Q: What chemical problem does this site pose for a minibinder?

A: The target, a PemK/MazF family toxin from a type II toxin-antitoxin system of Paenibacillaceae, presents a long loop that mixes hydrophobic side chains with lysines and arginines, beside a charged helix. A binder has to cover the greasy parts without burying charges or backbone polar groups unpaired.

Q: Here is the target: MNKEHEHGGAFRASSEKRERNSRTEYAKKLKTKQIYDWLPLQLEMAHHWIEHEKTQTKRNMARGAVHFCQFGENIGCEQNEERPVVIISNNTVNSTSGNVLVIPLTKNLKIRTFPKTGQPILTKEGNPIPRFQSHYFLFKNKYDFLAFDSAAKTEETTSVSKIRLKDHLGSLDEEDISRLETRLKWSFGL

And here is the 92-residue starting binder: MSKKEKDEKDSERYVSILENIVKELEKEGSENAKEAAERLKELIDDIKKYYPKTDDEEVKEDVEDLVYISQYPGPNEFPYSLVETIGKKLKQ

A model of the two together, with the target as the first chain:
Amino acid sequence: MNKEHEHGGAFRASSEKRERNSRTEYAKKLKTKQIYDWLPLQLEMAHHWIEHEKTQTKRNMARGAVHFCQFGENIGCEQNEERPVVIISNNTVNSTSGNVLVIPLTKNLKIRTFPKTGQPILTKEGNPIPRFQSHYFLFKNKYDFLAFDSAAKTEETTSVSKIRLKDHLGSLDEEDISRLETRLKWSFGL
Amino acid sequence: MSKKEKDEKDSERYVSILENIVKELEKEGSENAKEAAERLKELIDDIKKYYPKTDDEEVKEDVEDLVYISQYPGPNEFPYSLVETIGKKLKQ
């Protein structure tokens, strides 16, 4: 094809498309590897549940407790890998079900900023404020069991098997649990 | 409705909402809640006085953002820097 002069924009667009395709193929290869690495661990976890179902079901989980949770490798914007979660199901469910409801924590804080300057909107203490009404911040200066200042993403609340829950890291106080409930109601359209 | 009439109605609506938030903060009663309530009452007075007169559309948007943010925060998430910025912009 010898029309590069007449199609300068087409040449640039073609180069950008090749770069996009290369990034997509890399992402697909990486995800494929992550899934294949996870599958044997998923099988082990599924077998472990079967072998220990009574013990796992009877594990006493508490509302407001924070645990590491193994999500594995999932699809799209779903949670992946290990991360802290807050148990938010009521204690009747927590004592009787093999599953609990959890709110995932992320270290990636999405904050409110002034549009023109990009500066954070701050509390009196100098803390940032969540950009999204469904998010609630938990700071490590209050909860030393957190490795990072964290956002609880209530819109990503999900049911998990108790077998996915690992070490109990600590527990939230009643005020923070109440604030999370407000965010949950908003996330569920209540 | 004229722009002036719309701004006056918006001002009245925002003031009513923010006054209810002051009441919630005062009912909670912690030192942080009391301070947030006082800063918000000062801003409410500035909104009543200056909001219908301003041509600054940015500050009008900031007031709307404040109203939205404030409906669910406890005193731990009170947007102190936004409240102060709005007060300064309104008085320019």
């Amino acid at each position: 094809m010898n029309k590069e002069h007449e199609h300068g924009g087409a040449f640039r667009a073609s180069s950008e498309k090749r770069e996009r395709n290369s990034r997509t193929e890399y992402a697909k290869k990486l995800k494929t590897k992550q899934i294949y690495d996870w599958l044997p661990l998923q099988l082990e976890m599924a077998h472990h549940w079967i072998e220990h179902e009574k013990t796992q079901t009877k594990r006493n989980m508490a509302r407001g407790a924070v645990h590491f949770c193994q999500f594995g490798e999932n699809i799209g914007c779903e949670q992946n890998e290990e991360r802290p979660v807050v148990i938010i199901s009521n204690n009747t469910v927590n004592s009787t079900s093999g599953n609990v409801l959890v709110i995932p924590l992320t270290k990636n804080l999405k904050i409110r900023t002034f549009p023109k300057t990009g500066q954070p909107i701050l509390t009196k203490e100098g803390n940032p404020i969540p950009r999204f009404q469904s998010h609630y911040f938990l700071f490590k200066n209050k909860y030393d069991f957190l490795a990072f200042d964290s956002a609880a993403k209530t819109e990503e609340t999900t049911s998990v098997s108790k077998i996915r829950l690992k070490d109990h890291l600590g527990s939230l106080d009643e005020e923070d649990i109440s604030r999370l409930e407000t965010r949950l109601k908003w996330s569920f359209g209540l | 409705m004229s722009k002036k009439e719309k701004d006056e109605k918006d001002s009245e609506r925002y003031v009513s909402i923010l006054e209810n938030i002051v009441k919630e903060l005062e009912k909670e009663g912690s030192e942080n809640a009391k301070e947030a309530a006082e800063r918000l009452k000062e801003l409410i007075d500035d909104i009543k006085k200056y909001y219908p007169k301003t041509d600054d559309e940015e500050v009008k948007e900031d007031v709307e953002d404040l109203v939205y943010i404030s409906q669910y925060p406890g005193p731990n998430e009170f947007p102190y820097s936004l409240v102060e910025t709005i007060g300064k912009k309104l008085k320019q």

How do they meet?

A: All structures here are computed rather than measured, as is every verdict on whether a change strengthens, weakens or maintains binding. The binder's helices 3 and 4 lie against the target's long loop. The binder loop joining them reaches target Y136, E175 and R183, while helices 1 and 2 add salt bridges. Each step is compared with the baseline, the best design so far.

Q: What does I69F do in binder helix 3?

A: Predicted binding stays about the same, so the baseline stands. Isoleucine rests against target R112. Phenylalanine keeps that contact and reaches target I129, while binder E77 picks up target P130, but the extra contact brings no clear benefit.

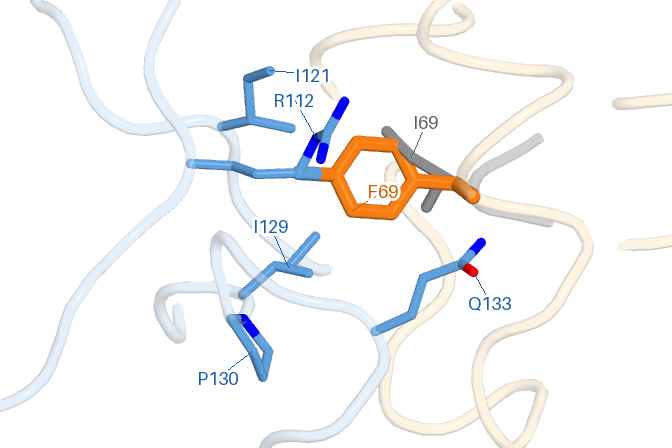
I69F, with the old side chain in gray, the new one in orange, and target residues including R112, I129 and P130 in blue. The close-ups each come from a single predicted structure, whose polar contacts are dashed; a bond that most other predictions lack is treated as absent in the text.

Q: And Y68F, next door?

A: It is predicted to be tolerated, but is not kept. Without its hydroxyl, the ring gives up a hydrogen bond and packing with target Q133 and leans on target R112. That bond appears dispensable, or the new contact compensates.

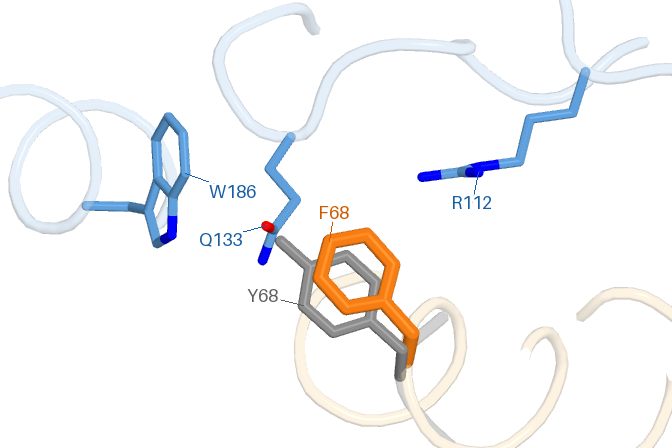
Y68F with target R112, Q133 and W186.

Q: What about F78L+Y80W, in the binder's loop and helix 4?

A: Predicted affinity falls sharply, and the pair is dropped. F78 only grazes the target, whereas Y80 hydrogen-bonds backbone to backbone with target L122 and lies against T123 and K124. The variant cannot be placed reliably, so its contacts are unknown, and neither change can be blamed alone.

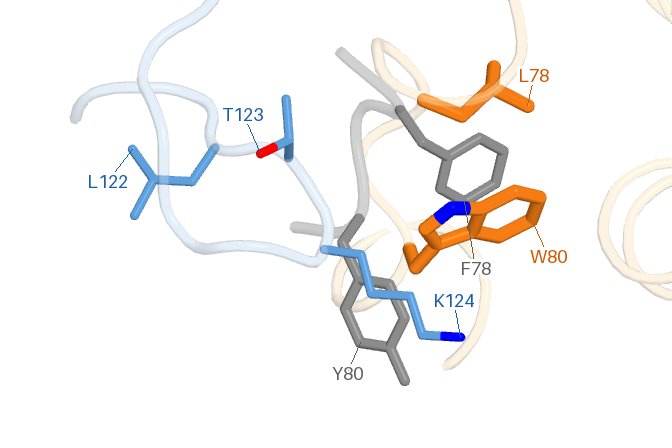
F78L+Y80W with target L122, T123 and K124.

Q: How does Y80P fare?

A: This is expected to be a far weaker binder, and it has no trustworthy bound structure. Proline lacks an amide hydrogen and restricts the backbone, so it plausibly disrupts the pairing with target L122. It also removes the aromatic ring that meets target T123 and K124. Y80 stays.

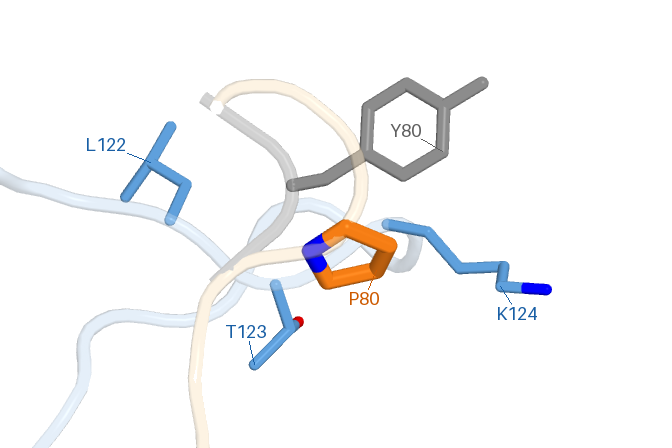
Y80P with target L122, T123 and K124.

Q: What happens with P79F in the binder's loop?

A: Predicted binding is much weaker, so proline remains. P79 only brushes target I121, L122 and I129, and the variant's position is uncertain, so contacts explain little. Proline may shape the turn into helix 4, or phenylalanine may be too large here.

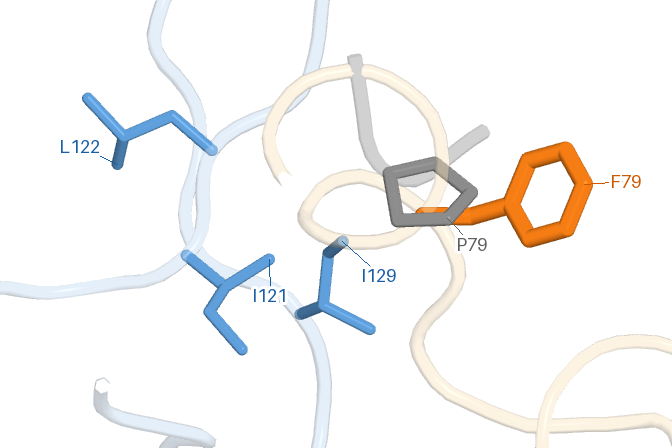
P79F laid onto the earlier design's pose, with target I121, L122 and I129.

Q: And D62Y in helix 3?

A: Predicted affinity rises, and this becomes the baseline. Aspartate has no lasting contact with the target, while tyrosine settles against target F114 and P115. Aromatic rings pack well with both phenylalanine and proline, which probably accounts for the gain.

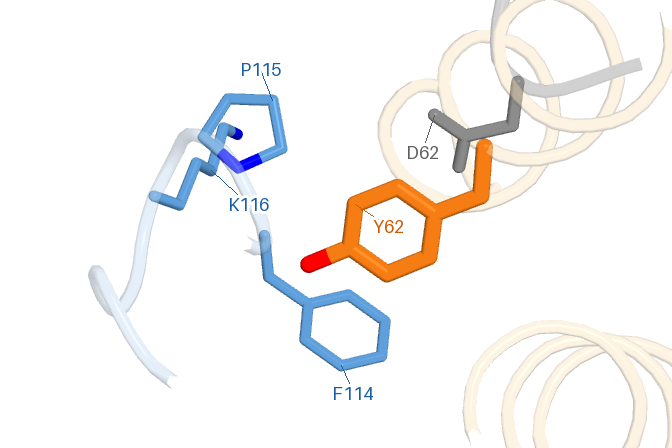
D62Y with target F114, P115 and K116.

Q: On that baseline, what does S81E do in helix 4?

A: It is predicted to be severely damaging and is discarded. Serine nestles against target L122, hydrogen-bonding to that residue's backbone through both its own backbone and its hydroxyl. No dependable placement emerges for the variant. Glutamate is longer, charged and unable to donate the hydroxyl's bond, so it probably fits poorly.

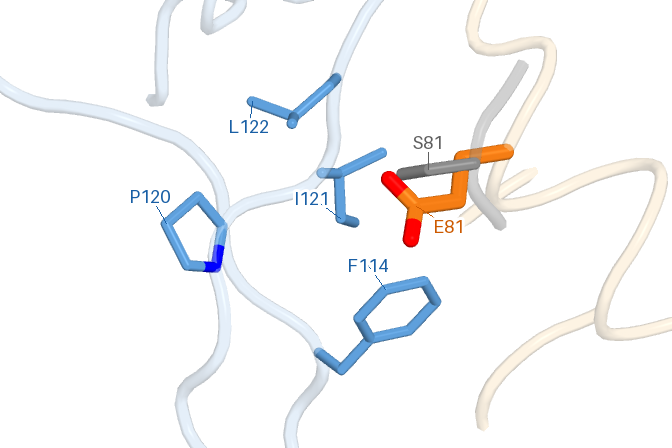
S81E with target F114, P120, I121 and L122.

Q: What comes of E61Q in helix 3?

A: Predicted binding is essentially unchanged, and E61 stays. Neither glutamate nor glutamine holds a steady contact with the target here, consistent with the charge mattering little in this baseline.

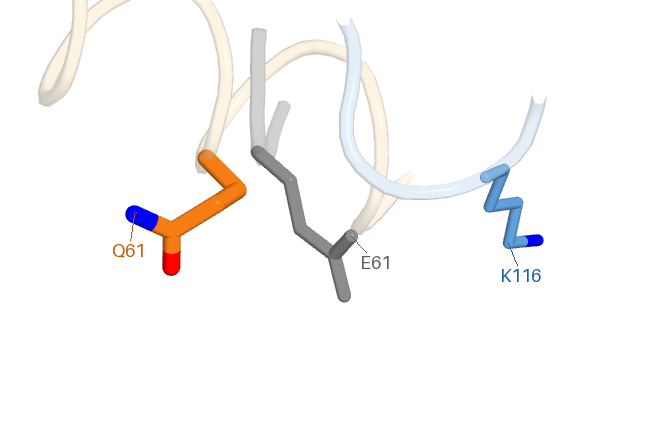
E61Q with target K116.

Q: What about Y62H?

A: Predicted affinity holds about level, and the baseline keeps tyrosine. Histidine still meets target F114, though it loses P115. A smaller aromatic ring seems sufficient, suggesting that F114 is the more important partner.

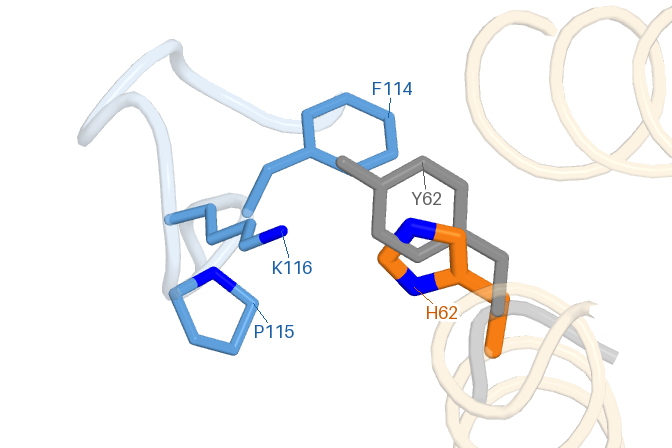
Y62H with target F114, P115 and K116.

Q: How does E28I, in helix 1, compare?

A: The change is predicted to be tolerated, without displacing the baseline. Glutamate forms a salt bridge with target R179, which isoleucine only skims. The bridge may be worth little, as is common where water competes for the charges.

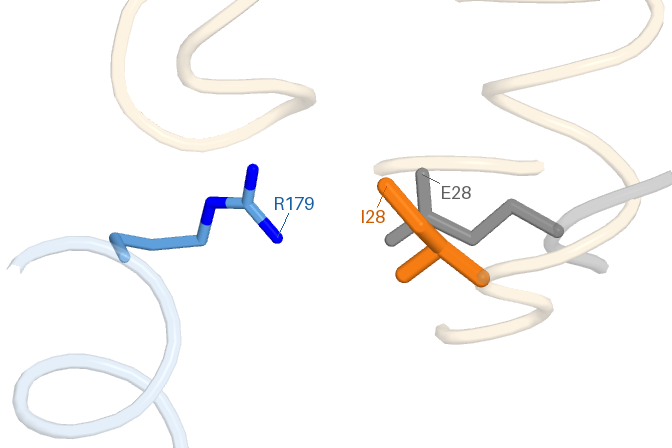
E28I with target R179.

Q: And P73V, in the loop after helix 3?

A: Predicted binding is much stronger, making this the new baseline. Proline has no persistent target contact, and valine only grazes target R183. Elsewhere, binder I69 gains packing with target I129, and the backbone of binder Y72 hydrogen-bonds to R183. The benefit may therefore be indirect, with proline's removal letting the end of the helix settle against the target.

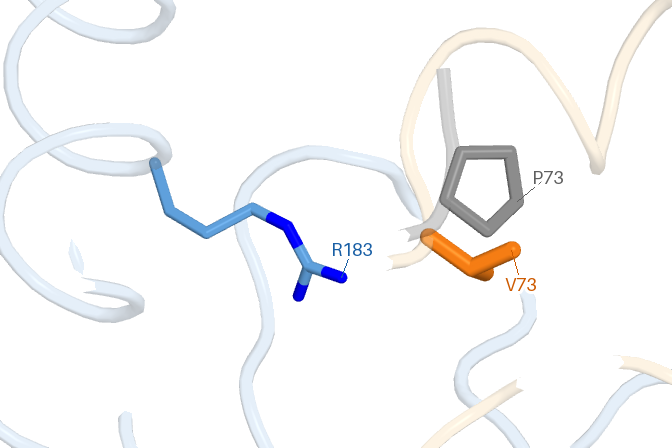
P73V with target R183.

Q: What does D65T+Y68E do in helix 3?

A: The pair is predicted to be advantageous, and both changes are carried forward. Y68, which in this baseline rests on target R112, gives way to a glutamate that forms a salt bridge with it. D65 lightly touches target P115, and threonine likewise only brushes R112, P115 and I121. Binder E61 gains a salt bridge to target K116, while binder I69 loses target I129. Charge pairing is a plausible cause, but this step does not separate the two changes.

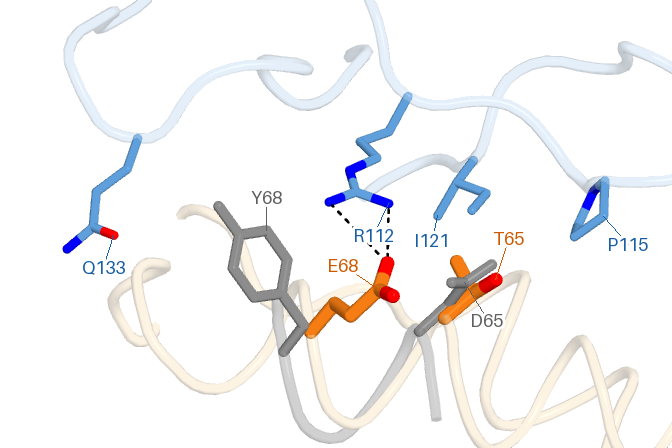
D65T+Y68E with target R112, P115, I121 and Q133.

Q: What about E28A+E58N, in helices 1 and 3?

A: Predicted affinity hardly moves, so neither is adopted. Alanine loses the salt bridge to target R179, and position 58 trades packing against target K116 for a hydrogen bond to it. R179 finds other partners in binder E77 and the backbone of binder Y72, while binder N76 meets target E175. These gains may offset the loss.

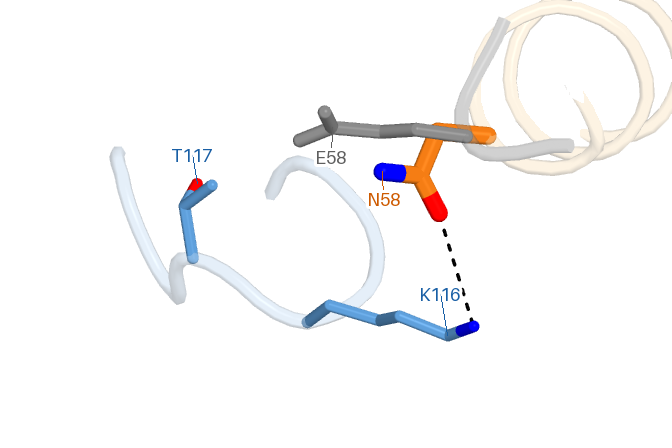
E58N with target K116 and T117.

Q: And E28A alone?

A: It is expected to bind about as well as the baseline, which stands. The bridge to target R179 disappears again, and the same new contacts form at binder Y72, N76 and E77. That rearrangement therefore does not require E58N.

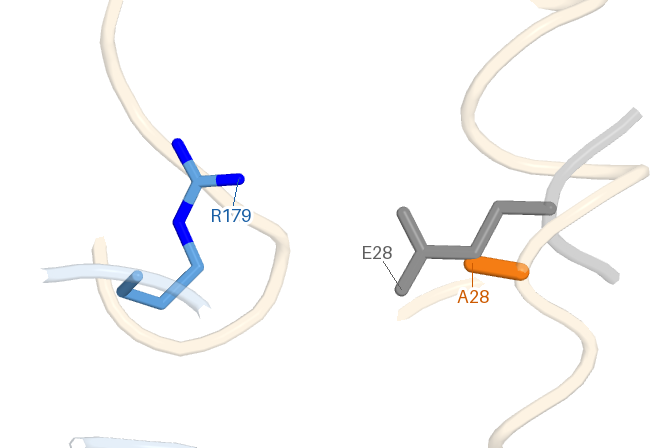
E28A with target R179.

Q: How does E77N, in the binder's loop, turn out?

A: Predicted affinity falls steeply, so glutamate stays. E77 lies against target Y136 and forms a salt bridge with R183. The shorter, neutral asparagine only skims those residues and target T123 and I129. Binder N76 also shifts its hydrogen bond from target Y136 to E175. Charge, reach or both appear to matter at position 77.

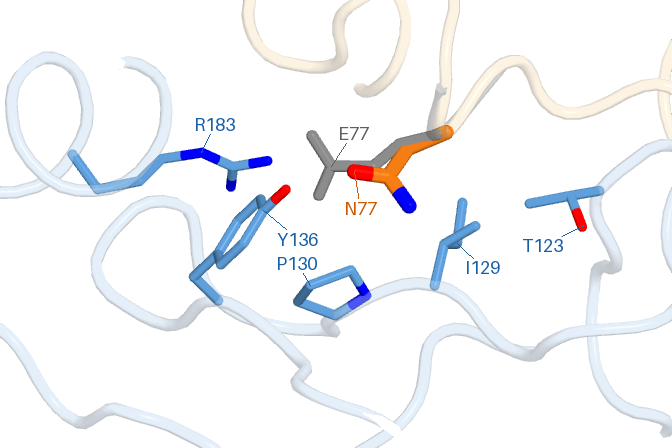
E77N with target residues including I129, Y136 and R183.

Q: What does Y72A do at the end of helix 3?

A: It is predicted to be tolerated, though it is not kept. Tyrosine hydrogen-bonds to target R112 and the backbone of P130 and R131, lies against F132 and Q133, and bonds to R183 through its own backbone. Alanine retains only the Q133 packing, while binder P75 gains contact with target R179. The contacts do not explain why so much can be lost so cheaply.

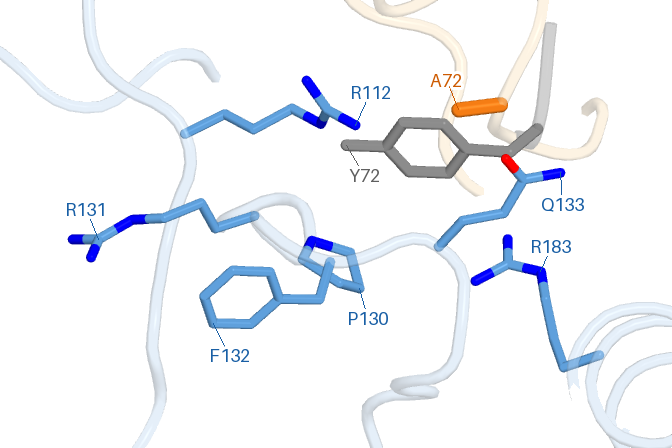
Y72A with target R112, P130, R131, F132, Q133 and R183.

Q: And Y62I+L82F, in helices 3 and 4?

A: This variant is expected to be a much weaker binder and is set aside. Isoleucine keeps target P115 but loses F114, while phenylalanine meets target F114 and I121 as leucine does. Binder E61 loses its bridge to target K116, and binder Y80 and S81 lose packing with target T123 and L122, respectively. The missing ring at 62, crowding at 82 or both could be responsible.

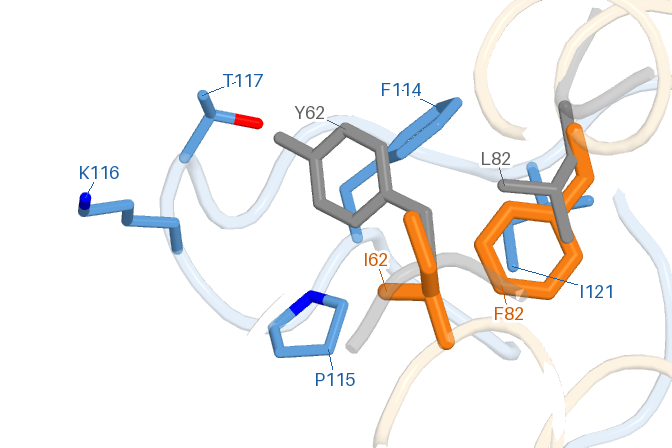
Y62I+L82F with target residues including F114, P115 and I121.

Q: What about E58A in helix 3?

A: Predicted binding is about the same, and the baseline is unchanged. Glutamate rests against target K116, whereas alanine makes no stable contact. Together with the earlier asparagine variant, this suggests that position 58 contributes little.

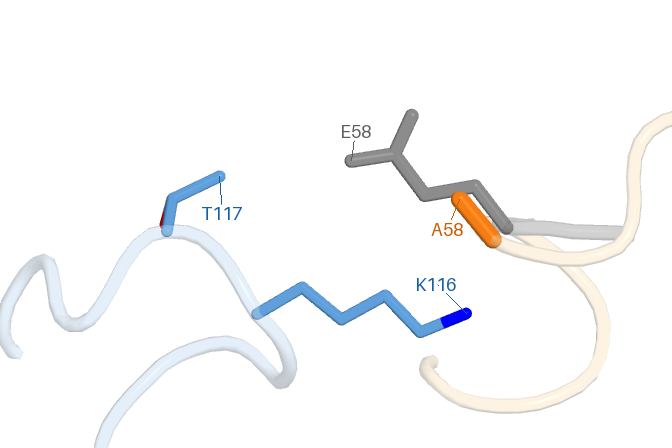
E58A with target K116 and T117.

Q: Which design is best overall?

A: The one carrying D62Y+D65T+Y68E+P73V. Its predicted binding is far stronger than that of the starting design, and its interface is modelled with confidence.

Its sequence is: MSKKEKDEKDSERYVSILENIVKELEKEGSENAKEAAERLKELIDDIKKYYPKTDDEEVKEYVETLVEISQYVGPNEFPYSLVETIGKKLKQ

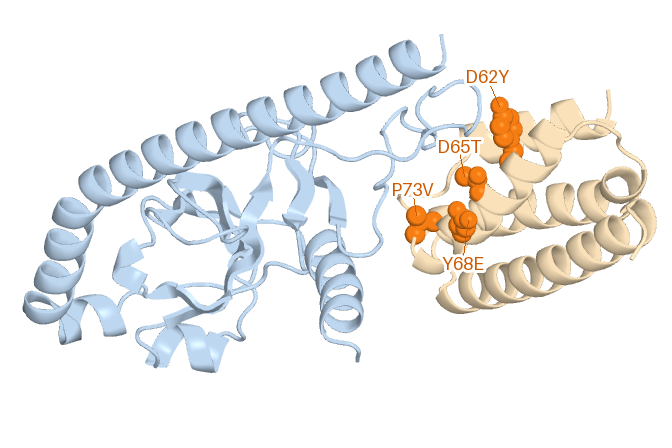
The whole final complex, with the target in pale blue, the binder in pale orange, and side chains that differ from the start as orange spheres.

Q: What does this target want from a binder?

A: The predictions favor keeping binder Y80 and a small, hydrogen-bonding S81 paired with the backbone of target L122, and a glutamate at 77 reaching target Y136 and R183. They favor an aromatic ring at binder 62, tyrosine or histidine, against target F114, with binder L82 alongside. Valine is preferred to proline at binder 73, and T65 with E68 is favored as a pair, placing an acid by target R112. Binder positions 28, 58 and 72 all accept alanine, so a visible contact need not be an important one.

The predictions argue against proline at binder 80, glutamate at 81, asparagine at 77 and phenylalanine in place of P79, as well as the combinations F78L+Y80W and Y62I+L82F. Above all, they favor preserving the shape and chemistry of binder residues 77 to 81.